Designing a minibinder against a FrmR family regulator

A phenylalanine near the end of the target chain presents its ring on a helical surface of leucines, a second phenylalanine and scattered charges. The target is an actinomycete DNA-binding transcriptional regulator of the FrmR family, and the binder has 89 residues. All structures and binding effects here are computed, and none has been measured.

Target sequence: MAEPESARAALNRLKRARGQLDAVIRMVEEGQDCESTVTQLAAVSKALDRAGFTLISSGLRECLADGVDGEAKEDSLKRLEKVFLSLA

Starting binder: SPEERRRRREEVLAEIEEIKEQIKGVAPAAFDPNLDAETRAENEAILDELRERARRIKEDTADDPGAQMQAEHLGNLIDGLFQMFAIMR

Predicted complex (target, then binder):
Amino acid sequence: MAEPESARAALNRLKRARGQLDAVIRMVEEGQDCESTVTQLAAVSKALDRAGFTLISSGLRECLADGVDGEAKEDSLKRLEKVFLSLA
Amino acid sequence: SPEERRRRREEVLAEIEEIKEQIKGVAPAAFDPNLDAETRAENEAILDELRERARRIKEDTADDPGAQMQAEHLGNLIDGLFQMFAIMR
Repeated sequence: MAEPESARAALNRLKRARGQLDAVIRMVEEGQDCESTVTQLAAVSKALDRAGFTLISSGLRECLADGVDGEAKEDSLKRLEKVFLSLA
Repeated sequence: SPEERRRRREEVLAEIEEIKEQIKGVAPAAFDPNLDAETRAENEAILDELRERARRIKEDTADDPGAQMQAEHLGNLIDGLFQMFAIMR
């Protein structure tokens, strides 16, 4: 259950980002001005970042709540750290 | 002048990279289950300073959408690390 709810939150953020990206694509197709288009693209980028942090946050909460032993927990936290750095 | 604009842009991009490297330097602490409260506070203070620098870059680059996007990204990374610190607390 926790896994489906975590996936749902991230999925909803991704779906929102997709809708925003569709709008940017239409702006480009219509030849709208560069500043307006890039401003909207920046909103998409922000939404994608937040979706990524939602996934990392969900993984982090899972690591801390599940009673996993210290070695397995530290391995999982190291993996989450690497994922965070890949978003940098 | 064109040369002043180019030099200023290069300085901004260099500061963005420096901030990004410092963010990466803080990241291990945000995922460390054994971090003491004093060290956490020190790293969070570093993040506060980096957030202010990124905000200033955004203010100073209103006419440069690329720099704006990069500065916004830095802010998002910093907010993400604060969130990780809060969860680990």

The binder's first and third helices meet around that phenylalanine, target F84. Every change is made in the binder, and each variant is compared with the baseline, the best design up to that point.

We begin with F31Y/E72A/L81F. Binder F31 rests against target I56, L80, E81 and F84, E72 forms a salt bridge with target K46, and L81 meets target F84. This variant's predicted affinity is far below the baseline's. No reliable bound arrangement emerges, so contacts cannot tell us which change is responsible.

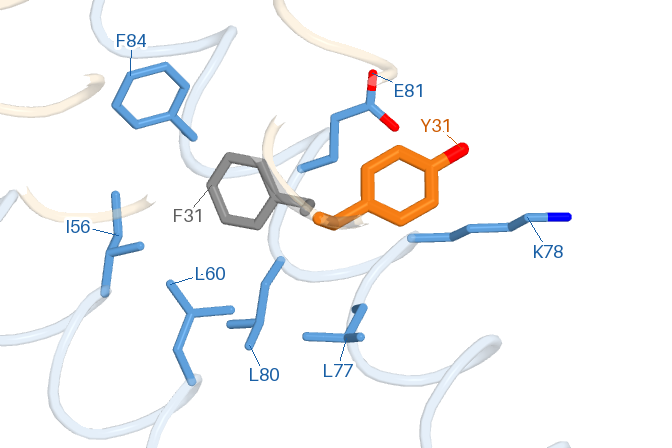
F31Y near target I56, L80, E81 and F84, with the old side chain gray, the new one orange and target residues blue. Only one of the repeated predictions is pictured each time, with dashes for its possible hydrogen bonds; the description keeps to bonds found in a majority of the models.

In K24E/L77F/L81F, the original K24 lies against target L85 and A88, L77 against target F53, F84 and A88, and L81 against target F84. The variant is predicted to underperform the baseline. F77 reaches more target residues, but E24 only grazes L85, and the bridge to target K46 disappears. Two new rings may crowd the interface.

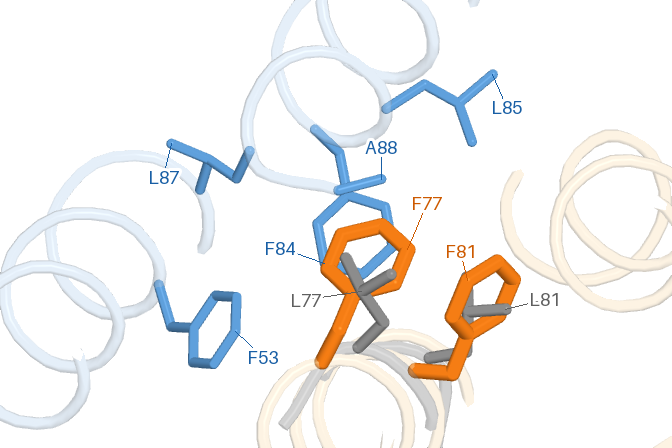
L77F and L81F with target F53, F84, L85, L87 and A88.

F31V/P33A/Q83M alters the ring at 31, a loop proline touching target L77, and a glutamine hydrogen-bonded to target S57. The computed verdict is little or no change, and the baseline stays. V31 meets target L77 and E81, A33 and M83 make only glancing contact, and binder I23 reaches target F84, perhaps offsetting the losses.

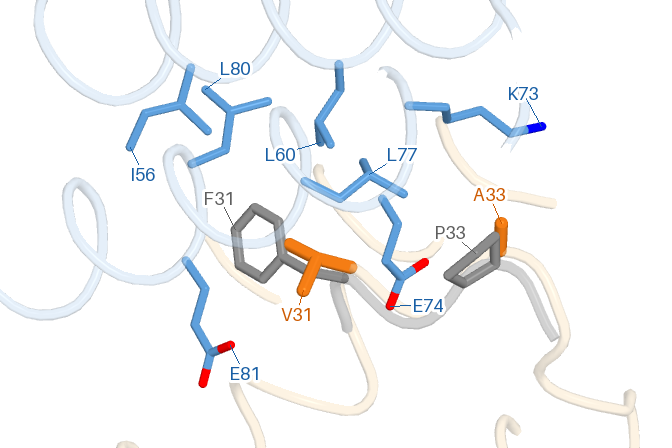
F31V and P33A with target I56, L77, L80 and E81.

E72D/N76S shortens two residues on the third helix: E72, paired with target K46, and N76, hydrogen-bonded to target D49. The models suggest stronger binding, and this becomes the baseline. D72 has no persistent contact here, S76 sits against target D49 and F53, and binder M84 gains target S57. Shorter side chains may let the helix settle closer.

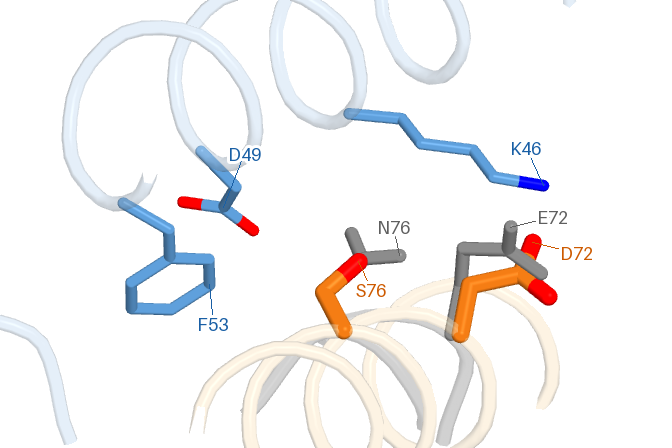
N76S and E72D with target K46, D49 and F53.

L77W/M84H replaces the leucine against target F53, F84 and A88 and the methionine against target I56, S57 and L60. Predicted affinity falls sharply, and the binder finds no dependable placement. Tryptophan may be too bulky, or histidine too polar for its greasy surroundings.

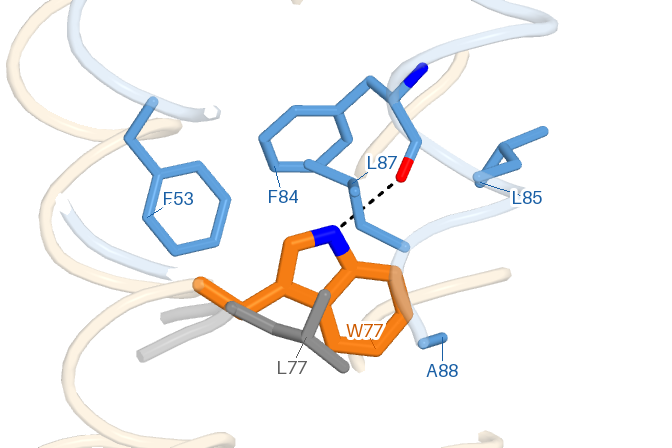
L77W with target F53, F84, L85, L87 and A88.

Next comes K24R/H73M. K24 touches target L85 and A88, while H73 hydrogen-bonds to target D49 and the backbone of L87. The modelled binder does worse than the baseline. R24 adds a hydrogen bond to the target L85 backbone, but M73 merely brushes D49. Methionine cannot replace histidine's two hydrogen bonds, a plausible cost.

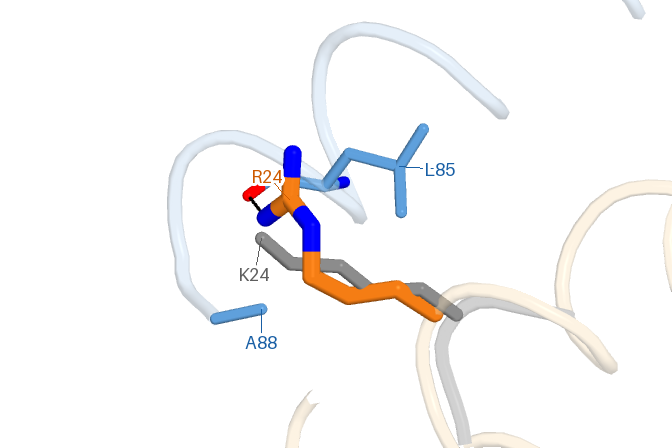
K24R with target L85 and A88.

In Q83E/M84Y, the outgoing glutamine hydrogen-bonds to target S57, and the methionine covers target I56, S57 and L60. The prediction is better binding, and both changes are carried forward. E83 keeps the hydrogen bond and adds a salt bridge with target R61. Y84 keeps methionine's contacts, reaches target F84 and hydrogen-bonds to the target F53 backbone. Each adds a polar interaction without giving anything up, so either could explain the gain.

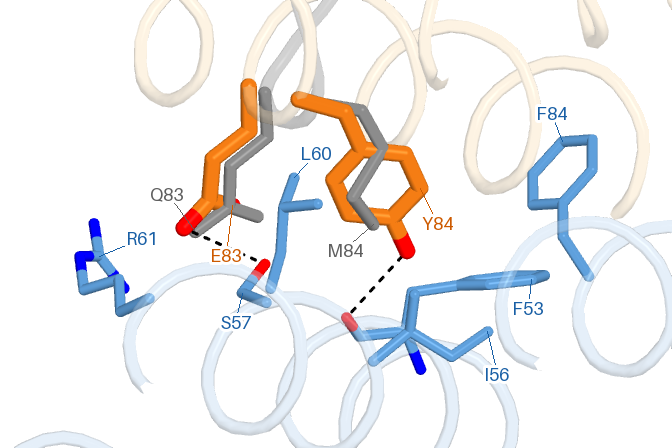
M84Y and Q83E with target F53, I56, S57, L60, R61 and F84.

K20L/K24M/I87F changes two lysines, K20 against target A88 and K24 against L85 and A88, and an isoleucine against target S57, L60 and R61. The variant is expected to bind much less strongly. All three replacements keep the same partners, and although binder I23 and D72 lose touch with the target, the contacts hardly explain so large a drop.

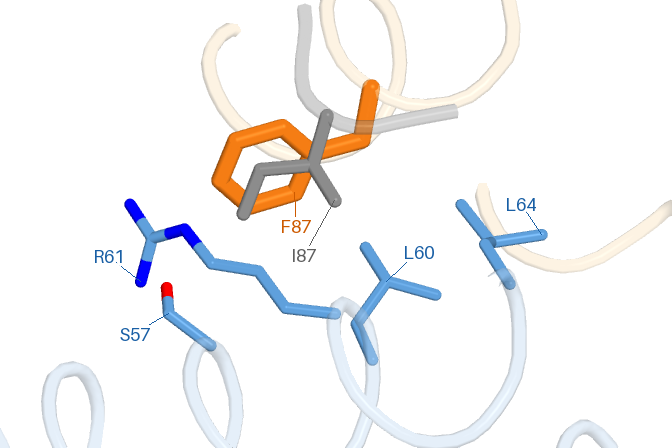
I87F with target S57, L60, R61 and L64.

In K20R/P65L/L77M, K20 starts against target A88, P65 grazes target V38, and L77 meets target F53, F84 and A88. Computed affinity is higher, making this the baseline. R20 and L65 touch the target only lightly, M77 keeps leucine's partners, and binder H73 gains target F53. Flexible methionine may fit better between the target's rings, though its effect is not isolated.

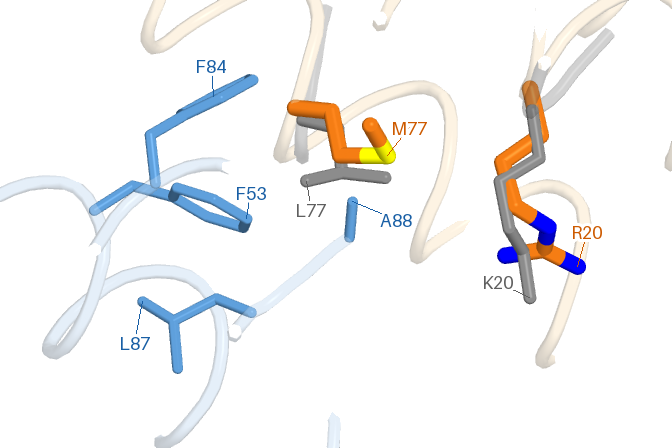
L77M and K20R with target F53, F84, L87 and A88.

I23L/L65N/Y84E involves light contacts, I23 with target F84 and L65 with target V38 and A42, along with the tyrosine spanning target I56, S57, L60 and F84. It is predicted to fall far short of the baseline. L23 has no lasting partner, N65 meets target V38, and E84 retains only target S57. A carboxylate is probably a poor cover for this hydrophobic patch.

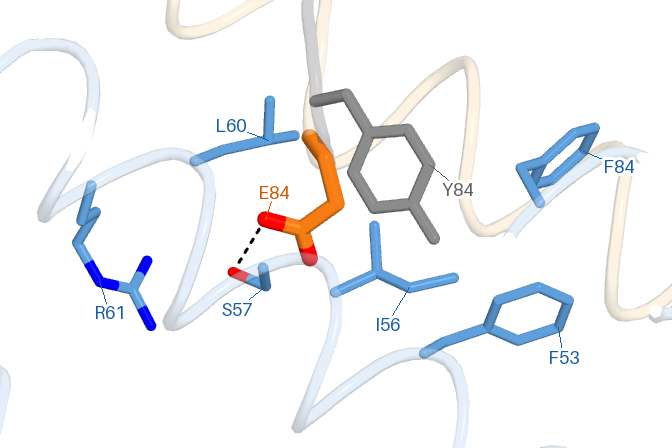
Y84E with target F53, I56, S57, L60 and F84.

A27W/P28Y acts on the first helix, where A27 touches target F84 and P28 touches target E81. The models point to worse binding. W27 spreads over target F84, L85 and A88, while Y28 scarcely reaches E81. Binder K24 loses both its partners, suggesting that tryptophan displaces an existing contact.

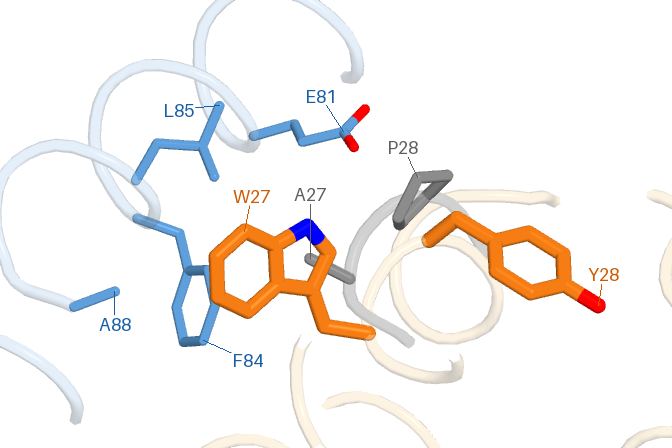
A27W and P28Y with target E81, F84, L85 and A88.

M77Q/L81V/I87L alters M77 and L81, both against target F84, and I87, against target S57, L60 and R61. The variant is expected to bind far more weakly. Each replacement keeps its partners, but binder E83 loses its bridge to target R61, and M88 loses target L60. Placing a polar amide between the target's phenylalanines may also be costly.

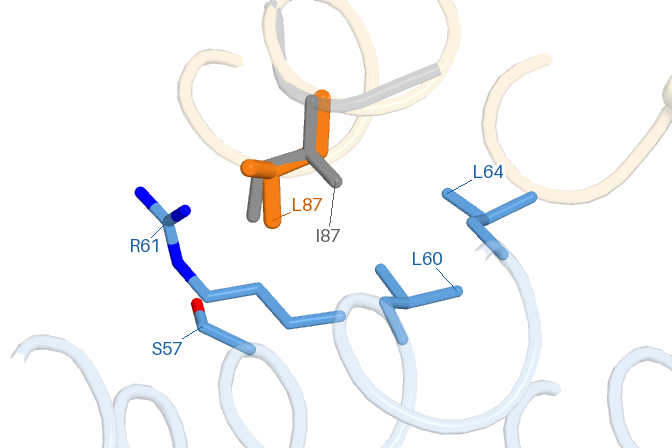
I87L with target S57, L60, R61 and L64.

In F31L/K58R/D79A, the changes fall on the ring against target I56, L80, E81 and F84, a lysine near the like charge of target K46, and an aspartate bridged to target R50. Predicted affinity is much lower. L31 keeps only target E81, R58 and A79 have no steady partners, and the bridge to target R61 also goes. Since an earlier variant tolerated valine at 31, the lost salt bridges are reasonable suspects.

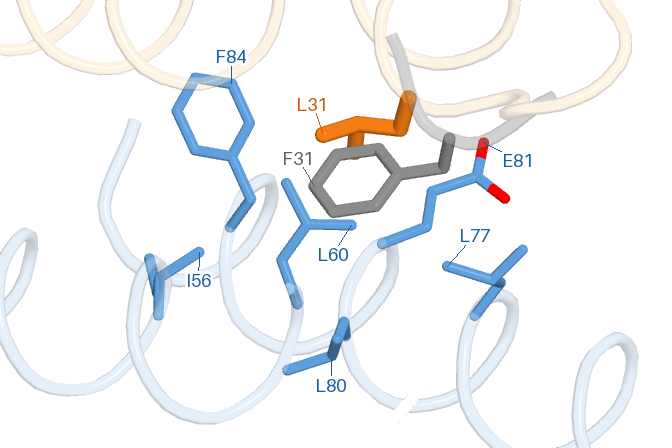
F31L with target I56, L80, E81 and F84.

D79S/Y84W replaces the partner of target R50 and the tyrosine bonded to the target F53 backbone. The modelled binder trails the baseline badly. S79 makes no stable contact, and W84 covers the same patch but hydrogen-bonds to target S57 instead. This again suggests that the bridge to R50 matters, although the altered hydrogen bond could contribute.

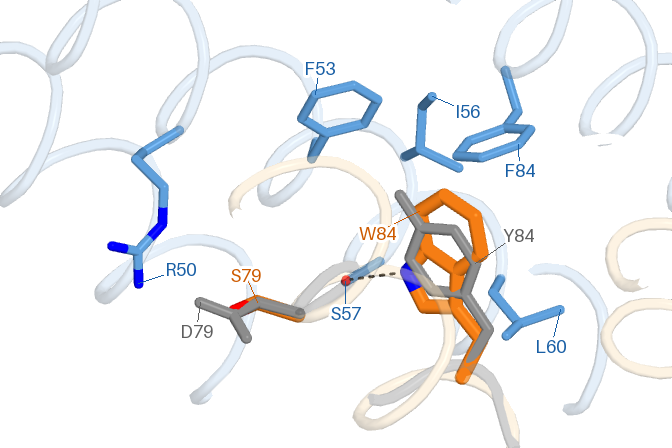
Y84W and D79S with target R50, F53, I56, S57, L60 and F84.

M77G/Y84F changes the methionine against target F53, F84 and A88, and that same tyrosine. The computed result is much worse binding, with no trustworthy complex to inspect. Glycine removes a central side chain and tends to destabilize helices, while phenylalanine lacks tyrosine's hydroxyl, so either could be responsible.

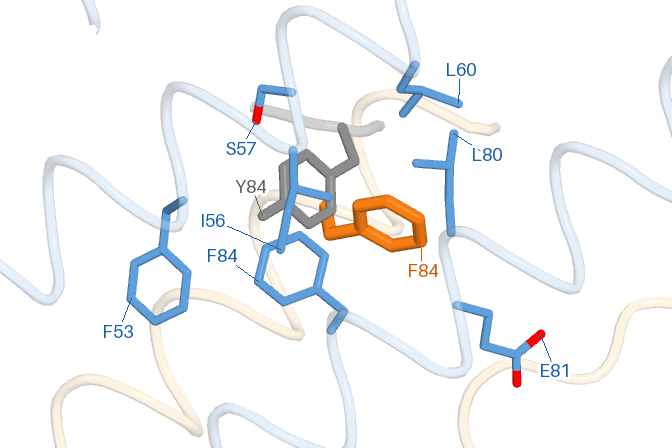
Y84F with target F53, I56, S57, L60 and F84.

In P33D/M69W/I87N, the original P33 touches target L77, M69 touches target A42, and I87 meets target S57, L60 and R61. The variant is predicted to bind less strongly. D33 forms a salt bridge with target K73, W69 hydrogen-bonds to target S45, and N87 to target S57 and R61. These exposed bonds must compete with water and may not repay the loss of isoleucine's hydrophobic bulk.

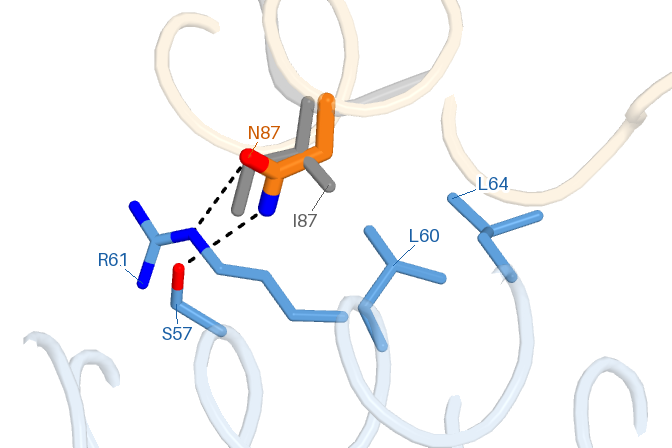
I87N with target S57, L60, R61 and L64.

The best design is therefore K20R/P65L/E72D/N76S/L77M/Q83E/M84Y. It is predicted to bind far better than the starting binder, with a confidently modelled interface.

Final binder: SPEERRRRREEVLAEIEEIREQIKGVAPAAFDPNLDAETRAENEAILDELRERARRIKEDTADDLGAQMQADHLGSMIDGLFEYFAIMR

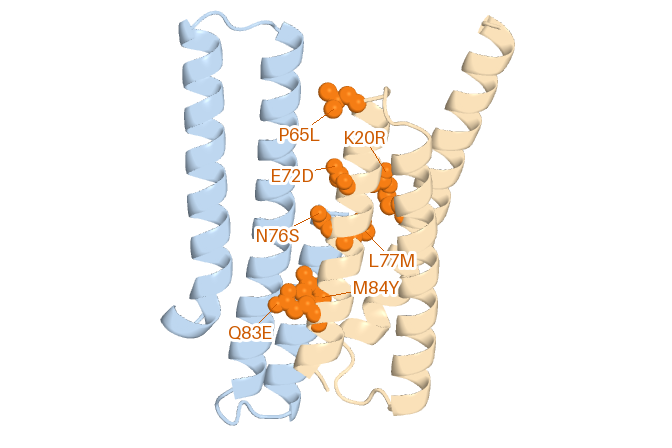
The final complex, with the target pale blue, the binder pale orange and side chains that differ from the start as orange spheres.

For this target, the predictions favor a hydrophobic center: methionine at binder 77 against target F53 and F84, leucine at 81, and tyrosine at 84, covering target I56 and L60 while bonding to the backbone. Binder I87 and M88 extend the cover over target L60, and F31 closes the other side, though its ring appears replaceable in at least one combination.

Around this center, they favor acids at binder 72, 79 and 83, facing target K46, R50 and R61 in the final model, a small serine at 76, and histidine at 73 for target D49. They disfavor large rings at binder 27 and 77, a charge at 84, replacing I87 and removing the acid at 79. Because every variant combines changes, these preferences remain inferences, and extra contacts alone do not ensure better predicted binding.